# Designing a minibinder for an Acinetobacter SseB domain protein

The target is the SseB protein N-terminal domain-containing protein from Acinetobacter.

Target sequence: MSNPHLDALFQQAAENPENTPEFLKQLLLSDIYCLGLAQANGRIQFRMLQTEHGEQAIPFFLSSETIRADLGAGEPYMSMPARKLLEMTQGAILVLNPTSSYSKEFSADEIEFLLQAEFA

Starting binder: MAEEEEGDFRFILVDLEIDLDDDDDDDDIYLTFEFDENGRLKSVKRRRRNDEEEEEVPIRLRTRDVRPPARRWLRFSWLDELRRYMRRHRRR

Structure prediction before any mutation:
Amino acid sequence: MSNPHLDALFQQAAENPENTPEFLKQLLLSDIYCLGLAQANGRIQFRMLQTEHGEQAIPFFLSSETIRADLGAGEPYMSMPARKLLEMTQGAILVLNPTSSYSKEFSADEIEFLLQAEFA
Amino acid sequence: MAEEEEGDFRFILVDLEIDLDDDDDDDDIYLTFEFDENGRLKSVKRRRRNDEEEEEVPIRLRTRDVRPPARRWLRFSWLDELRRYMRRHRRR
């Protein structure tokens, strides 16, 4: 699934921080993609990134096409509202589009701020 | 343009399995991830829609393939711009 409007807004925010609110308002109204699979037996497989120093972060992507292109056509992924991902992963570091030229780490403080903000 | 930090990053996948009860087929499952000071996942807790208590759930971590390093991810904060925006639009 492609998301070209959201991709363009992200690029604009990455290039000029003044565009950040417009991107984030749209992001919070959108579905995003994370790595993993919900299984019928009550198990959820979820995938994270890890640095050489052992830091773990939760990747998410604006489109499934990026996942297939960069991680492989067989990489399992789930779609969910971006707000739901932020709410369920409070306390985590999130990384948007970690395999792309423009990527963004969201700190726990940024996530908390986003969830408290009244964009809508 | 914000400066990005240069450094080695390996796109290592870590499988996280979260084991919920068989009677936990409600779509409204609320999970909370807790990380230690070194940035490693310490625990996962859940709360069902009708429950007010969080409970720790079993997890299993498995390190998977090491992939070639990705480009350095941007770590600059957007908080200054977000605070500025909210000050201008506080009455929403």
């Amino acid at each position: 699934m492609s998301n070209p409007h959201l991709d363009a807004l992200f690029q604009q925010a990455a290039e000029n921080p003044e565009n950040t609110p417009e991107f984030l308002k749209q992001l919070l109204l959108s579905d995003i993609y994370c790595l993993g699979l919900a299984q019928a037996n009550g198990r959820i497989q979820f995938r994270m990134l890890q640095t050489e120093h052992g830091e773990q972060a939760i990747p998410f992507f604006l489109s499934s096409e990026t996942i297939r292109a960069d991680l492989g056509a067989g990489e399992p992924y789930m779609s969910m509202p971006a707000r739901k991902l932020l709410e369920m992963t409070q306390g985590a570091i999130l990384v948007l589009n970690p395999t792309s030229s423009y990527s963004k780490e969201f700190s726990a403080d940024e996530i908390e701020f986003l969830l408290q903000a009244e964009f809508a | 343009m914000a400066e990005e930090e240069e450094g080695d990053f390996r796109f290592i996948l870590v499988d996280l399995e979260i084991d919920l009860d068989d009677d936990d087929d409600d779509d409204d499952i609320y999970l909370t991830f807790e990380f230690d000071e070194n940035g490693r996942l310490k625990s996962v807790k859940r709360r069902r829609r009708n429950d007010e208590e969080e409970e720790e759930v079993p997890i299993r971590l498995r390190t998977r393939d090491v992939r070639p390093p990705a480009r350095r991810w941007l770590r600059f904060s957007w908080l200054d711009e977000l605070r500025r925006y909210m000050r201008r639009h506080r009455r929403r």

All structures and binding outcomes here are computed predictions, and none comes from an experiment.

## The binder's helix and the loop before it

Binder helix residue Arg83 rests against target Phe113. Is Arg83His better, worse or the same for binding, compared with the starting baseline?

Prediction: The same, so the baseline stands. Histidine also meets Phe113, suggesting that this contact does not require arginine.

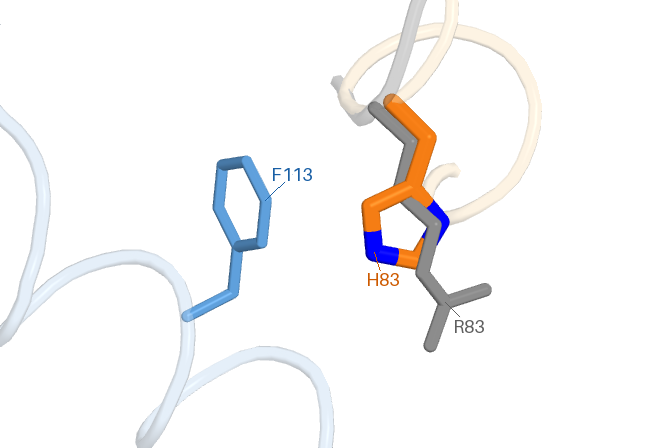
Arg83His beside target Phe113, with the old side chain gray, the new one orange and target residues blue. In every panel, a dashed line is a polar contact in that particular model; the text counts only contacts that most of the models share.

Binder Leu74 makes backbone hydrogen bonds with target Ser103 and Glu105, while binder Leu79 touches target Asp109, Glu110 and Phe113. Do Leu74Pro and Leu79Tyr together hurt or help?

Prediction: Neither, and both are dropped. Proline, lacking an amide hydrogen, loses those bonds. Tyr79 keeps its neighbors and adds a backbone hydrogen bond to target Glu110, possibly compensating.

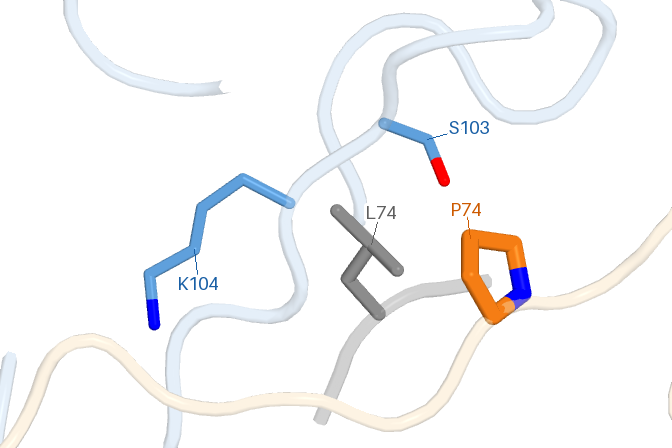
Leu74Pro with target Ser103 and Lys104.

## The strands and adjoining loops

Binder loop residue Arg40 lies against target Gly54. Could Arg40Trp boost affinity?

Prediction: No, it likely reduces binding and is discarded. The variant has no reliably modelled placement, so contacts cannot explain the loss.

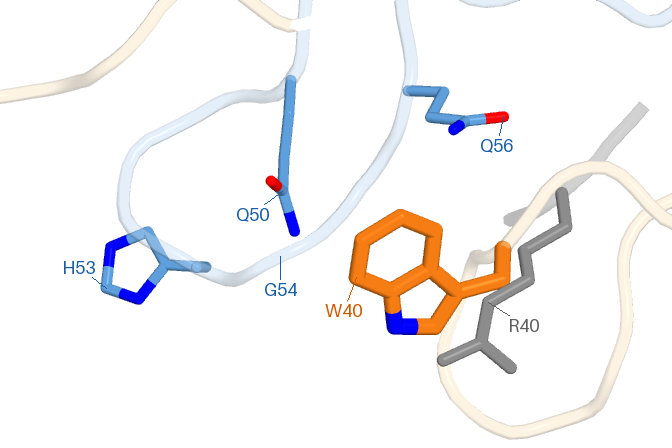
Arg40Trp near target Gln50, His53, Gly54 and Gln56.

Phe33, on the binder's second strand, nestles among target Phe46, Ile58, Met88 and Thr89. Suppose Phe33Ser were present: would the binder be poorer?

Prediction: Yes, far poorer, and the baseline stays. No dependable complex emerges. Small, polar serine probably leaves this largely hydrophobic pocket unfilled.

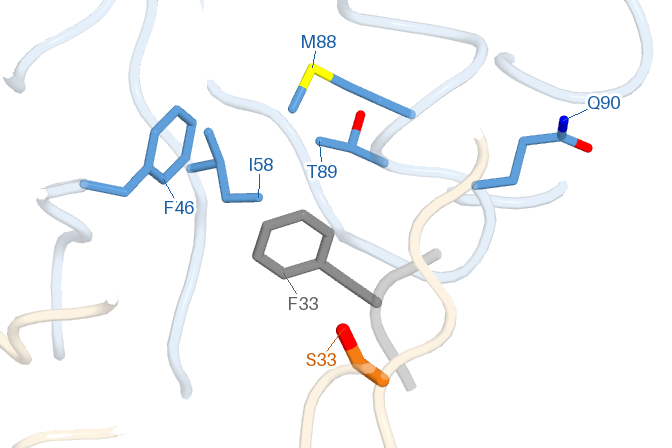
Phe33Ser overlaid on the earlier pose, among target Phe46, Ile58, Met88 and Thr89.

Leu13, on the binder's first strand, only grazes target Arg47 and its surroundings. Does Leu13Asn make the binder stickier?

Prediction: No, about equally sticky, so leucine stays. Asparagine hydrogen-bonds to Arg47, but that may merely replace bonds to water.

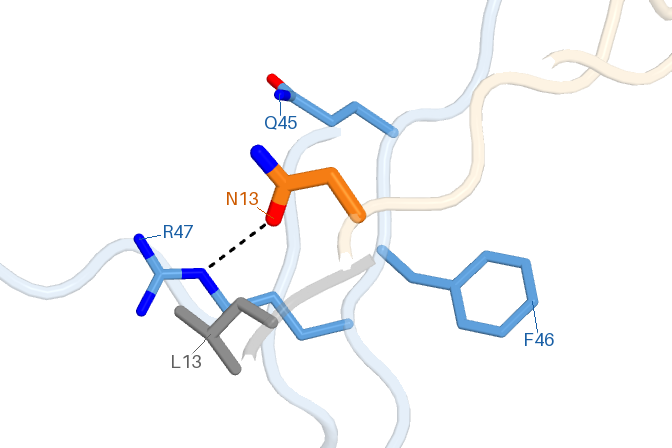
Leu13Asn by target Gln45, Phe46 and Arg47, with the old binder overlaid on the new pose.

Binder Arg10 forms a salt bridge with target Glu52, binder Leu13 makes little contact, and binder Leu16 pairs with and leans on target Phe46. Is a variant with Arg10Asn, Leu13Tyr and Leu16Glu better, worse or the same?

Prediction: Worse, and it is set aside. Its placement is uncertain. Losing the salt bridge or putting charge beside a hydrophobic ring could be responsible, but the round cannot separate the substitutions.

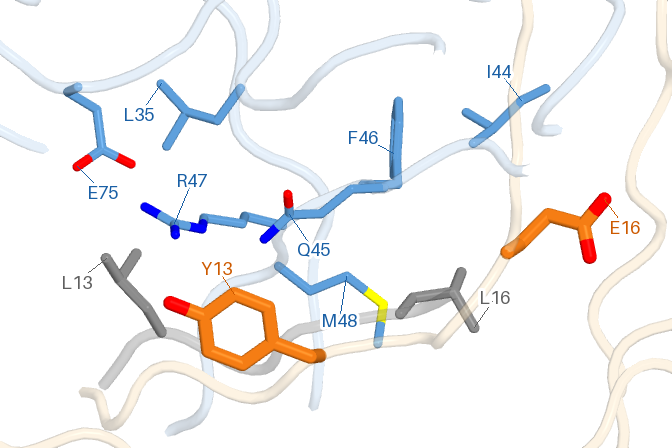
Leu13Tyr and Leu16Glu overlaid on the earlier pose, near target Phe46, Arg47 and Met48.

## Around the target's Ser101 loop

Binder Leu74 sits against target Ser103, its backbone bonded to that residue and target Glu105. Does Leu74Arg hurt or help?

Prediction: It helps, and becomes the baseline. Arginine keeps the Glu105 bond and donates a hydrogen bond to the backbone of target Ser101, while binder Trp73 gains one to Glu105. A long, polar side chain seems to suit this polar loop.

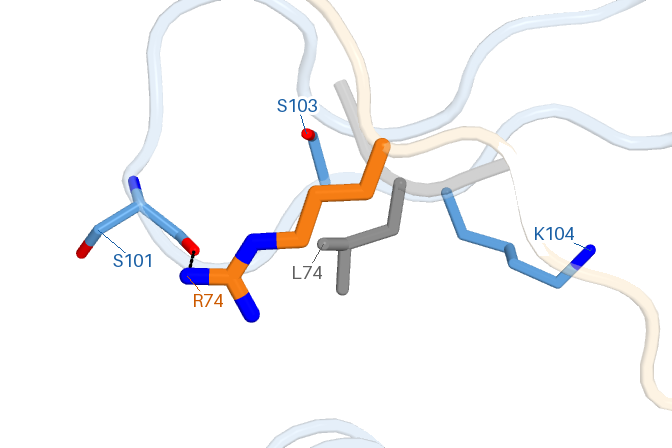
Leu74Arg with target Ser101, Ser103 and Lys104.

Binder Glu17 skims target Arg43 and Gln45, binder Arg64 lies near the like-charged target Arg47, and binder Trp78 fills a pocket including target Phe10, Phe23 and Phe106. Could Glu17Thr, Arg64Trp and Trp78Thr boost affinity?

Prediction: No, binding likely stays level, and none is kept. Thr17 settles against Arg43 and Gln45, Trp64 hardly reaches Arg47, and Thr78 hydrogen-bonds to target Lys104 and Glu110. New contacts and relieved repulsion may offset the lost aromatic packing.

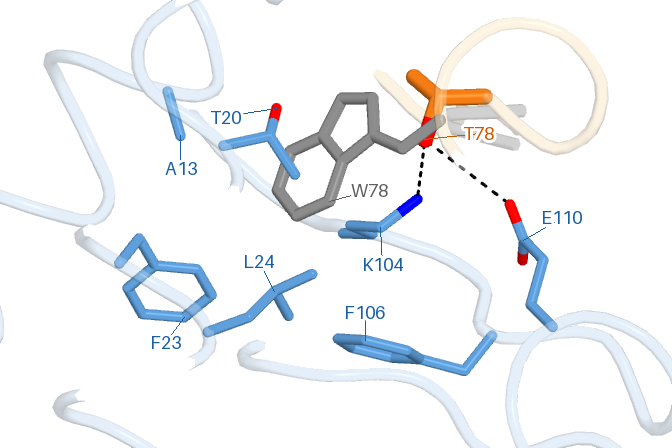
Trp78Thr among target Phe23, Lys104, Phe106 and Glu110.

## The second strand and the loop before the helix

In the baseline, binder Phe33 touches target Ile58, Thr89 and Ala92 and pairs with the backbone of target Gln90. Would Phe33His make a poorer binder?

Prediction: No, about as good as before, and phenylalanine stays. Histidine loses Ile58, keeps the other contacts and bonds to the backbone of target Met88. Given the serine result, a ring's bulk appears to matter here.

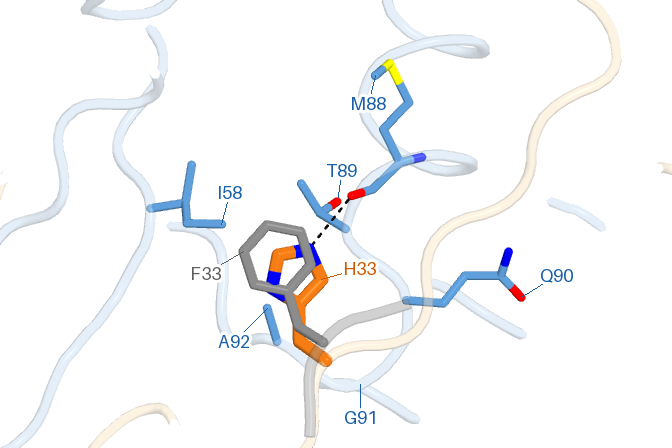
Phe33His with target Ile58, Met88, Thr89, Gln90 and Ala92.

Binder Arg72 brushes target Ser103, binder Arg74 bonds to target Ser101 and Glu105, and binder Arg75 forms salt bridges with target Glu55 and Glu105. Do Arg72Trp, Arg74Glu and Arg75Gln make the binder stickier?

Prediction: No, far less sticky, so all are rejected. No trustworthy bound arrangement is found. Stripping positive charge and adding an acid near two target glutamates is a plausible cause, though no single substitution can be blamed.

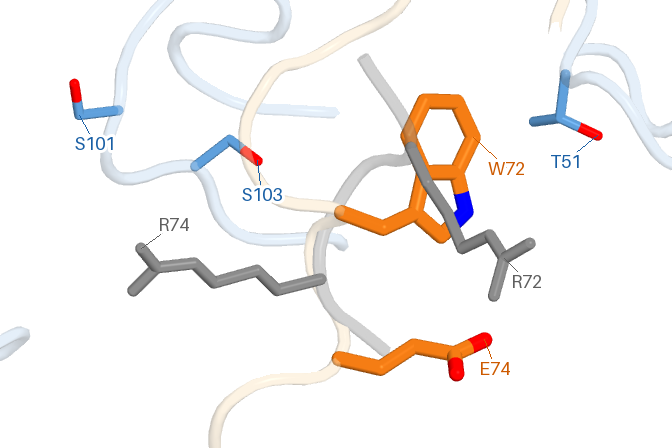
Arg72Trp and Arg74Glu near target Thr51, Ser101 and Ser103.

Binder Leu31 presses on target Met88 and pairs with the backbone at target Met88 and Gln90; binder Ser77 scarcely meets target Lys104 and Glu110. Is Leu31Trp with Ser77Tyr better, worse or the same?

Prediction: Worse, leaving the baseline unchanged. Trp31 retains Met88 but loses the Gln90 bond, and Tyr77 finds no stable partner. Extra bulk may disturb strand pairing, but either substitution could be responsible.

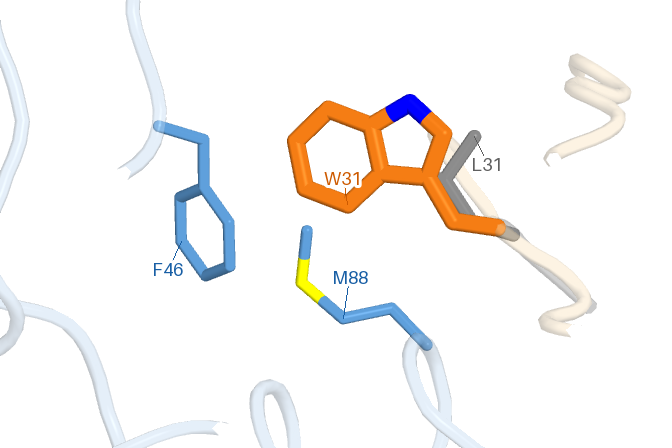
Leu31Trp beside target Phe46 and Met88.

## The loops flanking the second strand

Asp26, in the binder's acidic loop, is only just in reach of target Lys84, and binder Leu41 bonds through its backbone to target Gln56. Do Asp26Ile and Leu41Val hurt or help?

Prediction: They help, and both enter the baseline. Ile26 contacts target Ala38, Ile44, Met78 and Met88, with a backbone bond to Lys84. Val41 keeps its bond and touches target Met48. Covering hydrophobic surface probably explains the gain, which belongs to the pair.

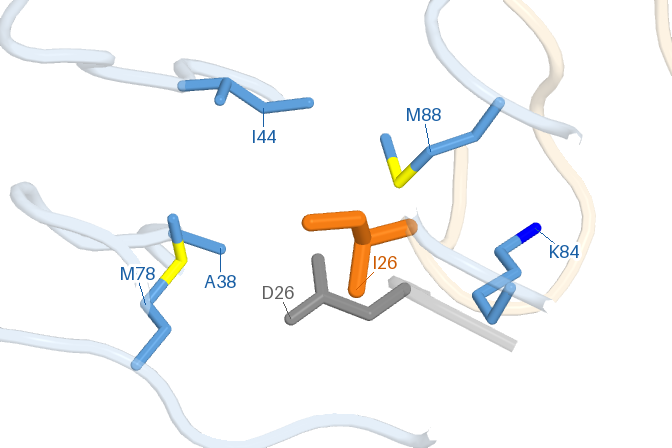
Asp26Ile among target Ala38, Ile44, Met78, Lys84 and Met88.

Binder Asp22 lies at the fringe of target Ala40, Asn41 and Gly42. Could Asp22Glu boost affinity?

Prediction: No, binding likely stays level, and aspartate remains. The longer side chain reaches Asn41 with the same charge, apparently adding little.

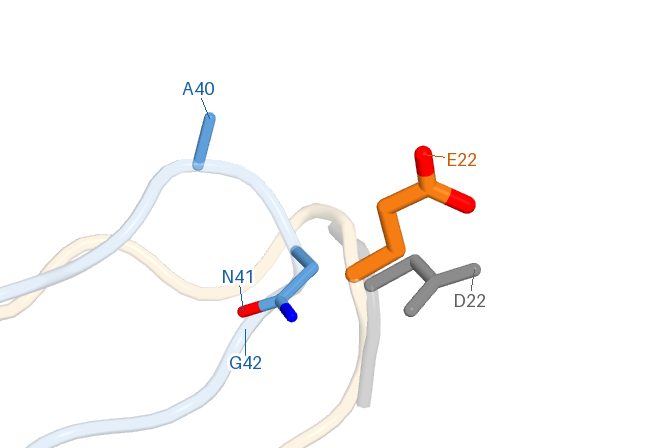
Asp22Glu beside target Ala40, Asn41 and Gly42.

Binder Ile26 covers target Ala38, Ile44, Met78 and Met88. Suppose Ile26Val were present: would the binder be poorer?

Prediction: No, about as good, though isoleucine is retained. Valine holds on to Ile44, Met88 and the backbone bond to target Lys84, which may be enough.

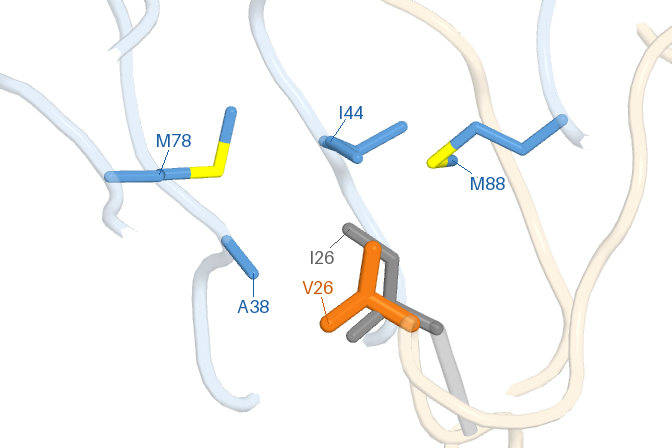
Ile26Val with target Ala38, Ile44, Met78 and Met88.

## Strand edges and outlying contacts

Binder Glu17 lightly touches target Ile44 and Gln45, while binder Arg71 lies along target Pro98, Thr99 and Ser100, bonding to the Thr99 backbone. Do Glu17Thr and Arg71Pro make the binder stickier?

Prediction: No, about equally sticky, and neither is adopted. Thr17 meets target Arg43, while Pro71 has no lasting contact. The arginine's contacts may be dispensable, or the effects may cancel.

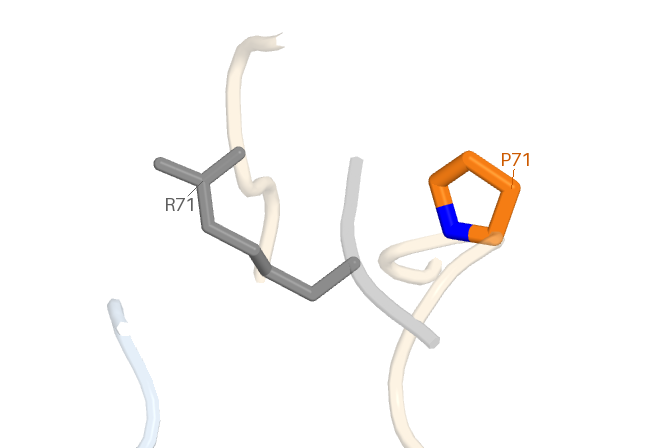
Arg71Pro, with the old binder overlaid on the new pose and no target residue near enough to draw.

Binder Leu20 rests on target Gly42 and Ile44, and binder Arg64 sits near target Arg47. Is Leu20Val with Arg64Lys better, worse or the same?

Prediction: The same, so the baseline holds. Valine preserves the packing and a backbone bond to Gly42, and lysine still puts positive charge near Arg47. The chemistry probably changes too little to matter.

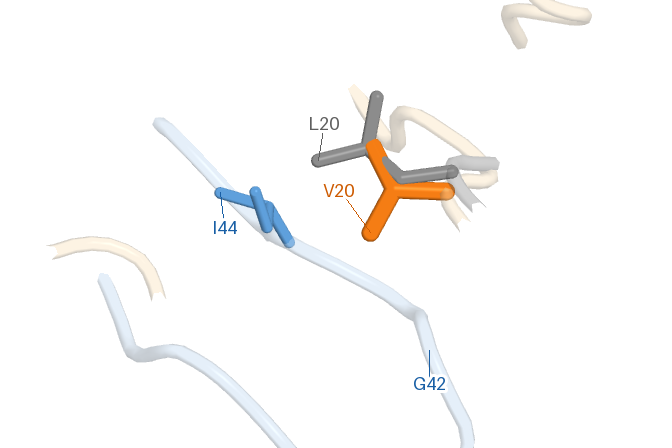
Leu20Val against target Gly42 and Ile44.

On the binder's second strand, Tyr30 touches target Glu87 and Met88, and Phe35 touches target Ala92; binder helix residue Glu81 meets target Pro17 and Glu18. Do Tyr30Phe, Phe35Lys and Glu81Ala hurt or help?

Prediction: They help, and all three join the baseline. Phe30 keeps both neighbors, Lys35 bonds to the backbone of target Gly91, and Ala81 retains only Pro17. The new bond and removal of an acid beside Glu18 may both contribute, but neither is isolated.

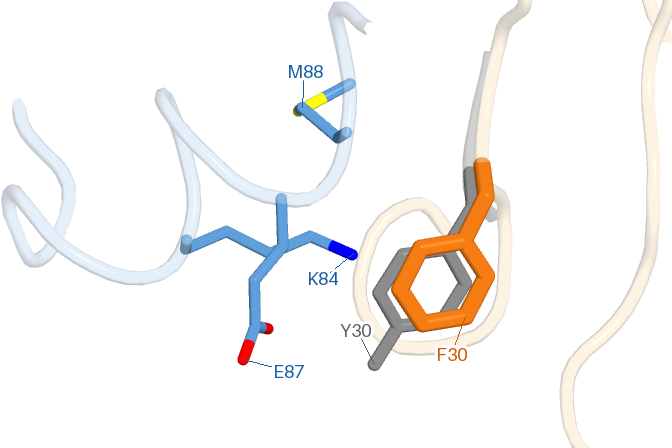
Tyr30Phe with target Lys84, Glu87 and Met88.

Binder Ile12 pairs with the backbone of target Gln50, and binder loop residue Pro68 grazes target Leu71 and Thr99. Could Ile12Thr and Pro68Ile boost affinity?

Prediction: No, binding likely stays level, and neither is carried forward. Thr12 keeps the pairing and Ile68 nestles against Leu71, but binder Arg71 loses its hold on Thr99, perhaps an even trade.

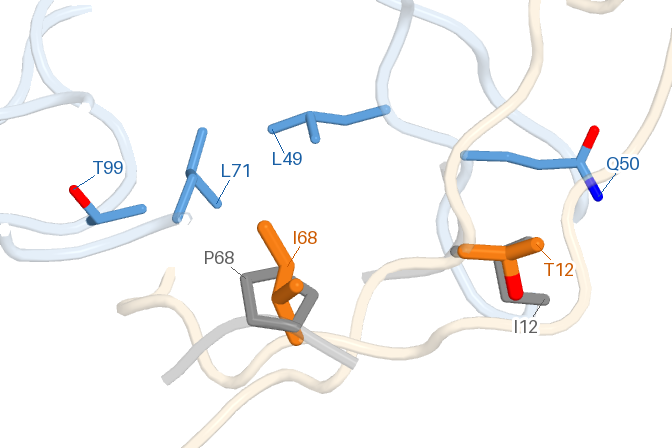
Ile12Thr and Pro68Ile with target Leu49, Gln50, Leu71 and Thr99.

## The whole interface

The best design carries Asp26Ile, Tyr30Phe, Phe35Lys, Leu41Val, Leu74Arg and Glu81Ala. It is predicted to bind far better than the start, with a confidently modelled interface.

Final binder: MAEEEEGDFRFILVDLEIDLDDDDDIDDIFLTFEKDENGRVKSVKRRRRNDEEEEEVPIRLRTRDVRPPARRWRRFSWLDALRRYMRRHRRR

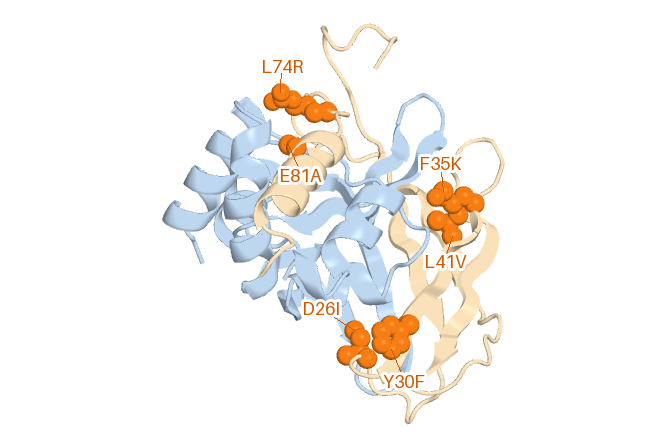
The final complex, with the target pale blue, the binder pale orange and side chains that differ from the start as orange spheres.

The predictions favor a binder whose backbone pairs with the target in two stretches: binder residues 12 to 20 along target Gly42 to Gln50, and binder residues 31 and 33 along target Met88 and Gln90. They favor a ring at binder position 33 and a branched hydrophobic residue at 26, the latter introduced alongside Val41. Binder Phe30, Lys35 and Ala81 are favored as a group.

Before the helix, the preferred binder has arginines at 74 and 75, facing the target's Ser101 loop and nearby glutamates. Binder Trp78, Leu79, Leu82 and Met86 supply the helix's hydrophobic face, although threonine at 78 is tolerated in one combination.

The predictions argue against serine at binder position 33 and tryptophan at 40. They also disfavor the combinations that strip the arginines from 72, 74 and 75, enlarge 31 and 77, or place an acid at 16 while changing 10 and 13. An extra peripheral contact often brings no predicted gain.